# A minibinder against a DUF4406 protein

The starting design is a 63-residue minibinder that lays two helices and their connecting loop against a helical face of its target, a DUF4406 domain-containing protein from Bacteroidota.

Target sequence: MKIYISGQITGLKEKEAKIYFDRAEKMLLEKGYNPVNPMRINPPIKNKSWKDYMIDDLRLLFDCEAIYLIDNWQMSKGARIEYYIAKELGMSIIETIE

Starting binder: MPPSLRDEQQLARYVREARERDIPINRRFLDYLLAALDAGEDLSAEEFYEAFFGDDFEAFLRQ

All structures and outcomes here are computed, not measured, so real binding may differ.

Binder helix 1 runs along target I81, Y84 and I85, forming salt bridges to target R80 and E88. In the binder's loop, I25 rests on target F62. Helix 2 covers target M54, I55 and L58 and pairs with target D52, D56 and K77.

Mutations are always in the binder, and target residues are labelled as such. Each mutant is compared with its parent, the best design so far.

## Mutant 1

How does I25→L + A35→D compare with the starting design?

Prediction: It probably binds better, and it becomes the parent.

A35 only grazes target K51, whereas aspartate lies against it and forms a salt bridge. L25 keeps the contact with target F62. The new charge pair is a plausible source of the gain, though neither mutation is tested alone.

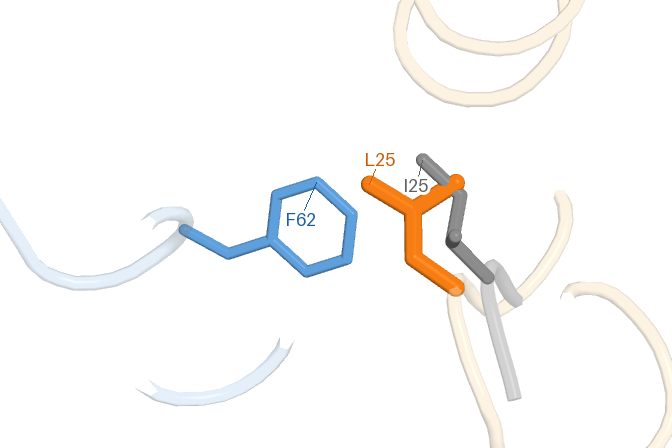
I25→L beside target F62, with the old side chain gray, the new one orange and the target residue blue. Throughout, dashed lines are the polar contacts of just the one model drawn; the text goes by what most predictions agree on, which may be fewer bonds.

## Mutant 2

If only improved binding counts, does A12→Q + R13→H + L25→F + R27→E qualify?

Prediction: No, expected binding falls sharply.

The mutant cannot be placed reliably. In the parent, R13 pairs with target E88, and R27 with target D52 and D56, which would likely repel a glutamate. Glutamine may also crowd the spot where A12 meets target Y84, I85 and E88.

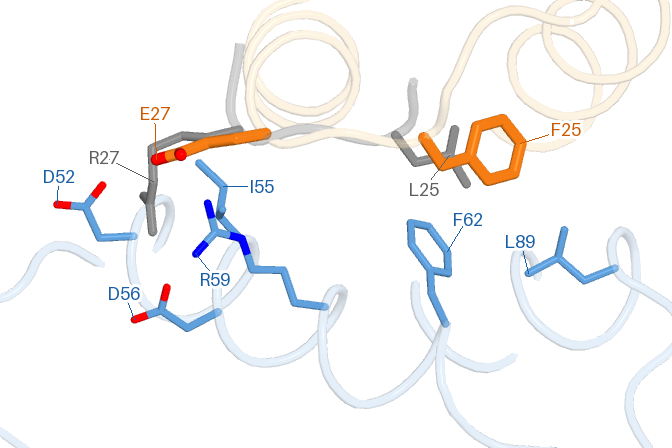
R27→E and L25→F with target D52, I55, D56 and F62.

## Mutant 3

Does binding get better or worse with E8→Y + L25→A?

Prediction: Far worse, most likely.

No dependable pose emerges. Tyrosine cannot reproduce the salt bridge from E8 to target R80, and alanine is probably too short to cover target F62 as leucine does. Either loss could matter.

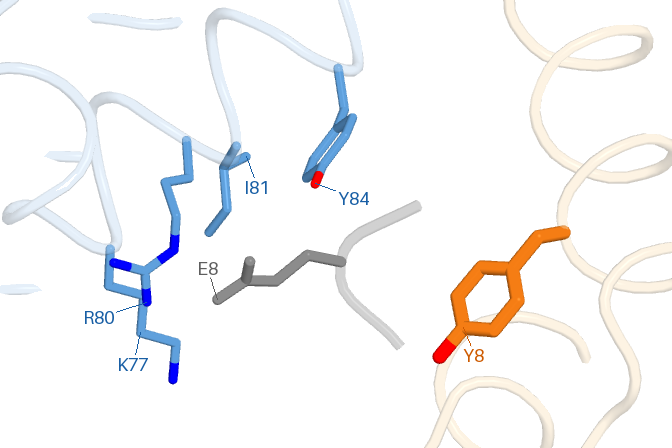
E8→Y, overlaid on the parent's pose, with target K77, R80, I81 and Y84.

## Mutant 4

What's the verdict on R16→K + L34→P?

Prediction: Unfavourable, with much weaker modelled binding.

The binder's placement becomes uncertain. Lysine retains the charge that R16 offers target E88. Proline seems the harsher change, since it tends to break helices and replaces a leucine nestled against target W50, K51, M54 and I55.

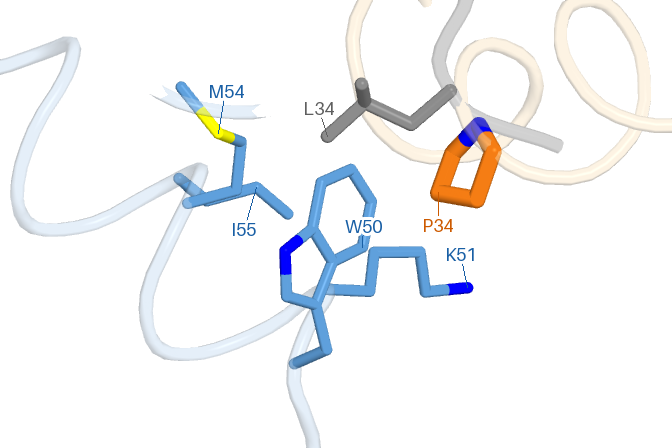
L34→P, overlaid on the parent's pose, with target W50, K51, M54 and I55.

## Mutant 5

How does L5→E + Q9→M affect the binder?

Prediction: It probably outperforms the parent, and both mutations carry forward.

L5 hardly reaches target R80, but glutamate forms a salt bridge with it and a hydrogen bond to target Y84. M9 gives up glutamine's hydrogen bond to that tyrosine while still lying against it. Charge pairing and nonpolar contact may both contribute.

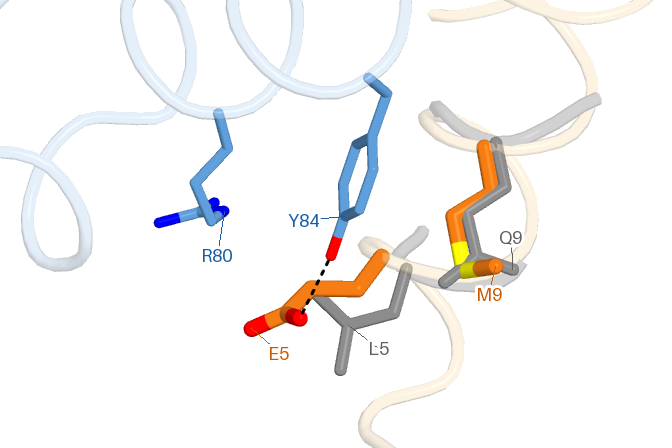
L5→E and Q9→M with target R80 and Y84.

## Mutant 6

On a budget reserved for better binders, does S4→E + E8→I + L37→M + Y49→F qualify?

Prediction: It does. Computed binding rises, making this the parent.

Position 4, previously without a lasting contact, now touches target K77 and pairs with target R80. I8 loses glutamate's salt bridge but stays against target R80, I81 and Y84, so E4 may be taking over the charge pairing. M37 reaches target I81 as well as K77, while position 49 remains off the interface.

Elsewhere, L11 meets target I85 and the L25 backbone hydrogen-bonds to target R59. Lost are the E5 hydrogen bond to target Y84, the R13 salt bridge to target E88 and the L30 contact with target L58. No single mutation can claim the gain.

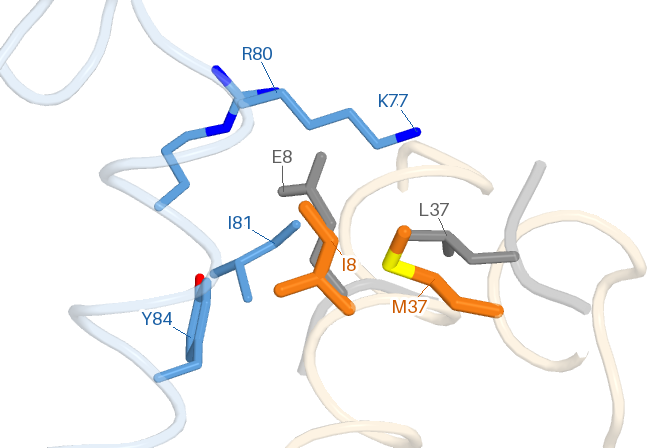
E8→I and L37→M with target K77, R80, I81 and Y84.

## Mutant 7

Is binding stronger or weaker with E5→Y + D35→W?

Prediction: Much weaker, most likely.

Salt bridges from these positions to target R80 and K51 disappear. Y5 still lies against target R80 and Y84, but W35 only brushes target K51, and the L25 backbone loses its bond to target R59. Aromatic bulk seems a poor substitute for these charges.

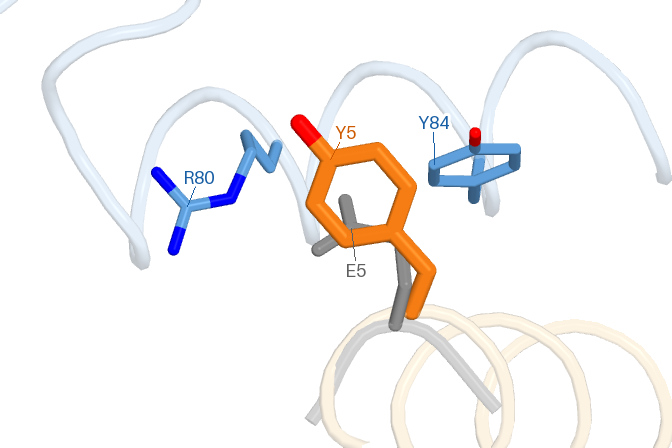
E5→Y with target R80 and Y84.

## Mutant 8

What's the call on I23→V + G54→R?

Prediction: Favourable. Modelled binding improves, and this mutant becomes the parent.

Neither position 23 in the loop nor 54 in helix 3 holds a contact with the target, before or after. L30 regains target L58, the L25 backbone bond to target R59 is lost, and R27 comes near that like-charged arginine. These shifts do not clearly explain the gain.

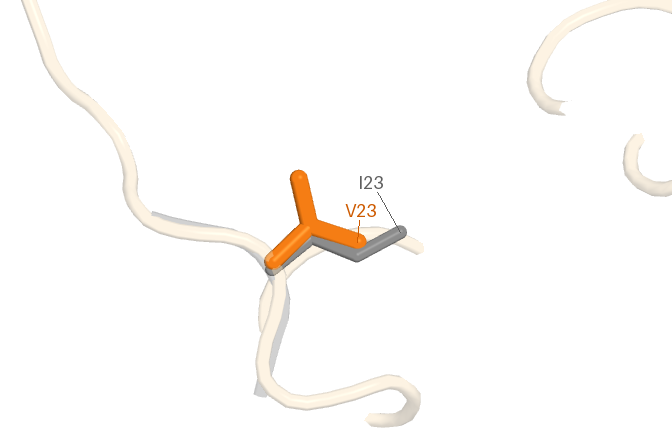
I23→V, with no target residue near enough to draw.

## Mutant 9

How does E5→L + I8→E + M9→R + L25→I measure up to the parent?

Prediction: It probably underperforms by a wide margin.

A salt bridge to target R80 moves from position 5 to 8, R9 hydrogen-bonds to target Y84, and I25 still meets target F62. E4 no longer rests on target K77. This largely undoes earlier retained mutations, but the modest contact changes hardly explain so large a drop.

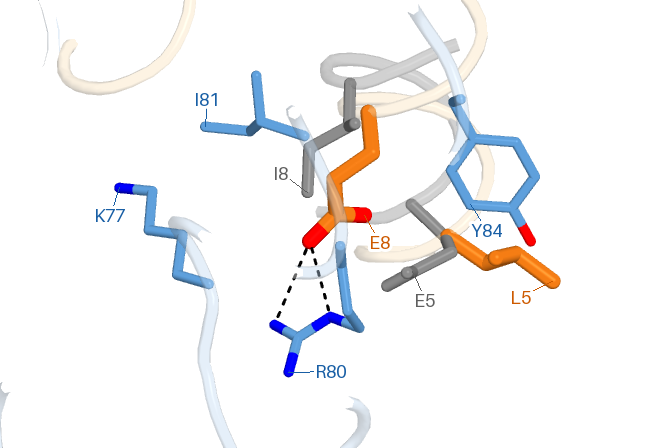
I8→E and E5→L with target K77, R80, I81 and Y84.

## Mutant 10

Does R13→W + L25→F + R27→H + L34→S qualify as an improvement?

Prediction: No, expected binding drops steeply.

There is no trustworthy bound arrangement to inspect. Histidine, mostly neutral, is unlikely to keep the R27 salt bridge to target D56. Small, polar serine would leave target M54 and I55 less covered than L34 does.

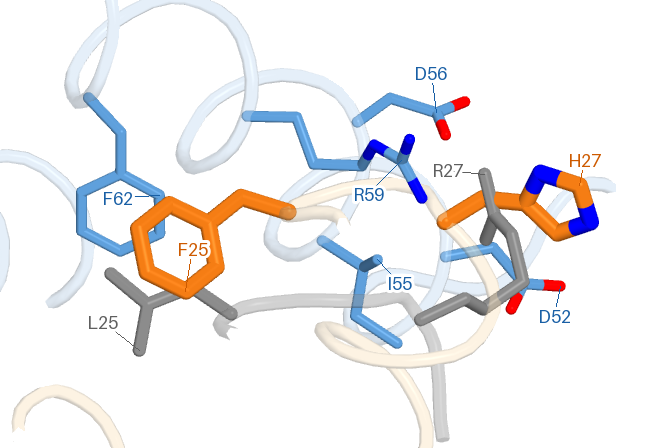
R27→H and L25→F, overlaid on the parent's pose, with target I55, D56, R59 and F62.

## Mutant 11

Is the hold on the target tighter or looser with N26→D + M37→Q?

Prediction: Looser, most likely.

Loop position 26 stays off the interface. M37 lies against target K77 and I81, whereas glutamine only skims them, and D38 loses its salt bridge to target K77. A polar amide may suit the isoleucine and the lysine's hydrocarbon stem less well.

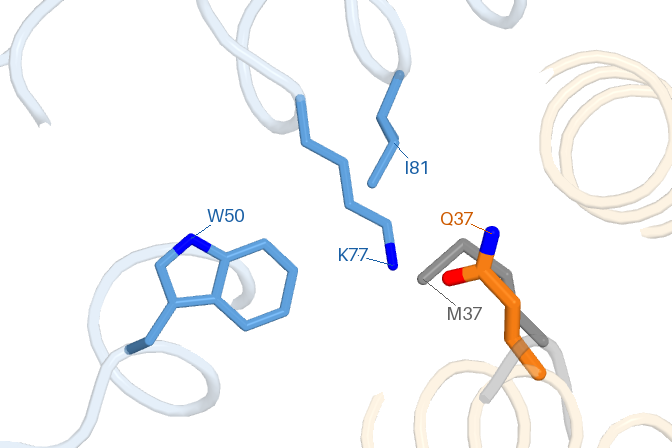
M37→Q with target W50, K77 and I81.

## Mutant 12

What's the verdict on R16→D + R19→W?

Prediction: Unfavourable, with far weaker computed binding.

The mutant finds no convincing pose. Aspartate would face target E88 with a like charge where R16 forms a salt bridge. Tryptophan probably cannot mimic R19, which hydrogen-bonds to the backbone of target F62 and leans on target L89.

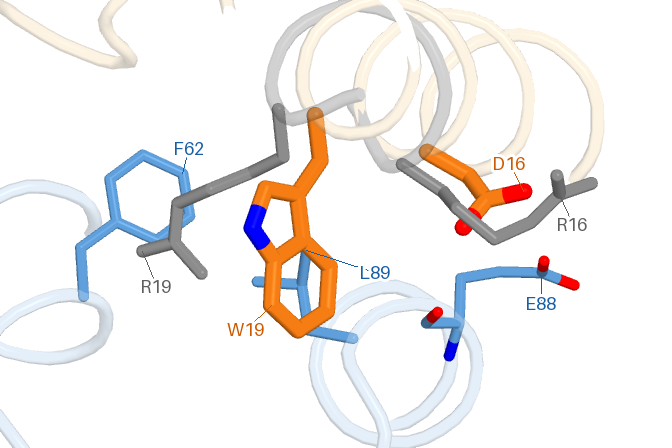
R19→W and R16→D with target F62, E88 and L89.

## Mutant 13

How does L25→D + L30→E + D31→P + L34→E fare against the parent?

Prediction: It probably falls far short.

Its position on the target is unresolved. The parent's three leucines together cover target M54, I55, L58 and F62, a greasy patch where burying acids should be costly. Proline also removes the charge that D31 pairs with target K51 and may distort helix 2.

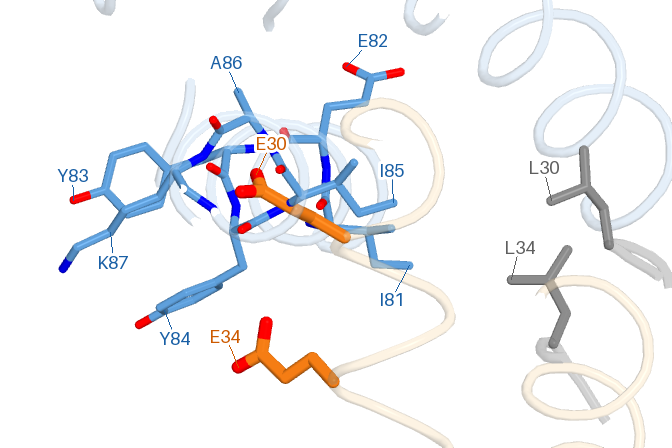
L30→E and L34→E, overlaid on the parent's pose, with target residues I81 through E88.

## Mutant 14

If only tighter binders make the cut, does E5→M + A12→F + M37→Q + D38→W?

Prediction: It doesn't, as modelled binding is much weaker.

No reliable complex results. Phenylalanine probably overfills the space A12 occupies against target Y84, I85 and E88. The mutant also lacks the acids at 5 and 38 that pair with target R80 and K77.

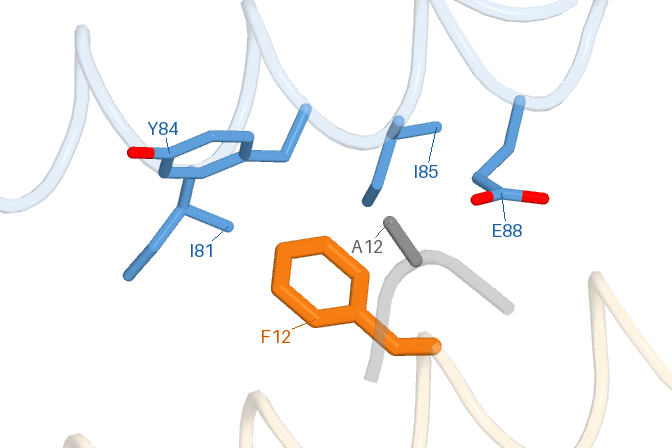
A12→F with target I81, Y84, I85 and E88.

## Mutant 15

Does binding strengthen or weaken with L25→K + D35→L?

Prediction: Most likely it weakens a great deal.

K25 still touches target F62 but brings a charge to a nonpolar site. L35 scarcely reaches target K51 and cannot pair with it. Salt bridges from D31 to target K51 and from D38 to target K77 also vanish, apparently outweighing a new R19 hydrogen bond to the backbone of target L89.

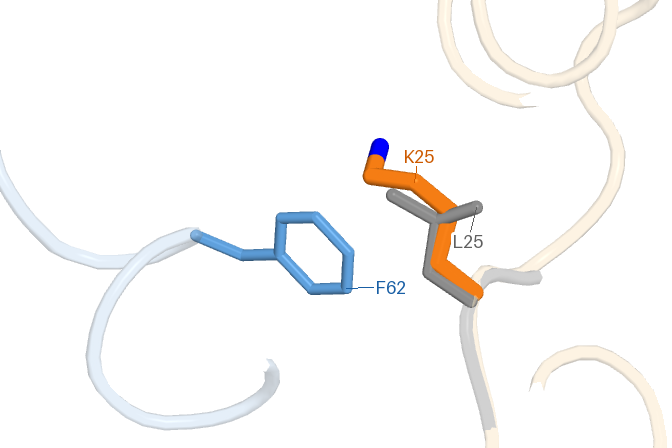
L25→K with target F62.

## Mutant 16

What's the call on E4→W + N26→S + L34→G + M37→W?

Prediction: Unfavourable, with a large expected loss of binding.

The pose is too uncertain to interpret. Glycine removes the side chain covering target K51, M54 and I55 and may loosen helix 2. W4 cannot form a salt bridge with target R80, and W37 may crowd target K77 and I81.

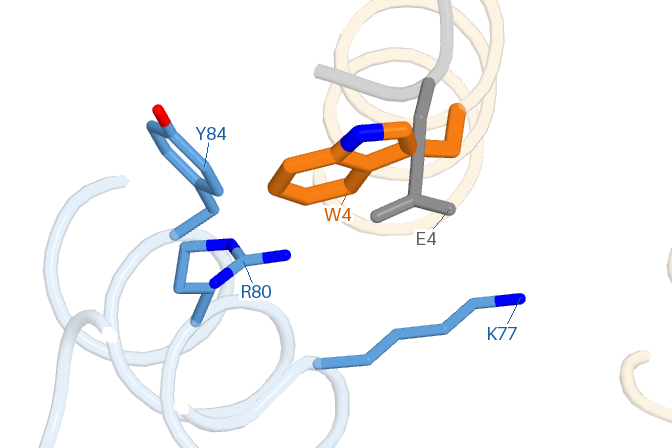
E4→W with target K77, R80 and Y84.

## Mutant 17

How does L25→I + M37→E compare with the parent?

Prediction: It probably underperforms.

I25 keeps the contact with target F62. E37 gains a salt bridge to target K77, but D38 loses its own, and methionine's packing against target K77 and I81 is gone. The mutant seems merely to relocate a charge pair while sacrificing nonpolar contact.

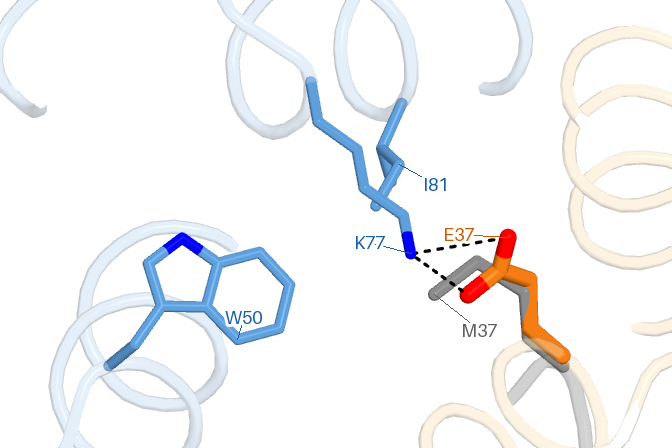
M37→E with target W50, K77 and I81.

## Mutant 18

With stronger binding as the requirement, does E4→F + V15→T + R19→A + L34→F qualify?

Prediction: No, computed binding falls a long way.

F34 extends leucine's contacts to target W50 and L58, yet M37 and D38 lose their hold on the target, and D31 nears the like-charged target D52. The larger ring may shift helix 2. Meanwhile, F4 lacks the salt bridge to target R80, T15 loses target I85 and L89, and A19 makes no lasting contact.

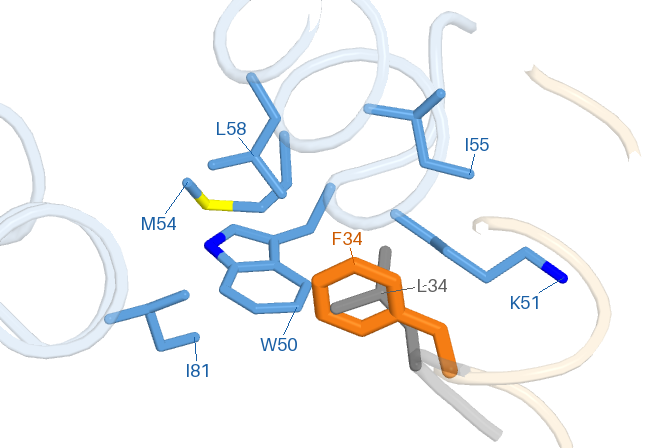
L34→F with target W50, K51, M54, I55 and L58.

## The resulting design

Mutant 8 is the best overall, with a confidently modelled interface and predicted binding far better than the start. It carries S4→E + L5→E + E8→I + Q9→M + I23→V + I25→L + A35→D + L37→M + Y49→F + G54→R.

Final sequence: MPPEERDIMQLARYVREARERDVPLNRRFLDYLLDAMDAGEDLSAEEFFEAFFRDDFEAFLRQ

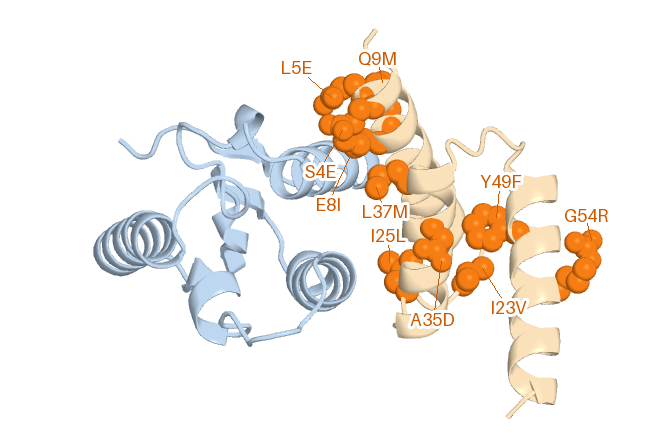
The final complex, with the target pale blue, the binder pale orange and side chains that differ from the start as orange spheres.

## What this target wants

Because mutations always come in groups here, preferences at single positions are inferences.

The predictions favour a nonpolar centre. On helix 1, I8, M9, L11, a small A12 and V15 cover the surface around target I81, Y84 and I85. Leucines at binder positions 25, 30 and 34 cover target M54, I55, L58 and F62, while M37 lies against target K77 and I81.

Around this centre they favour complementary charges: binder acids at 4 and 5 for target R80, at 31 and 35 for target K51, and at 38 for target K77. Binder arginines at 16 and 27 pair with target E88 and D56, and R19 reaches the backbone of target F62.

They disfavour designs that remove or reverse these charges, put polar or charged side chains at 25, 30, 34 or 37, enlarge A12, or introduce proline or glycine into helix 2. An added salt bridge or aromatic contact need not improve predicted binding when neighbouring contacts are lost along the way.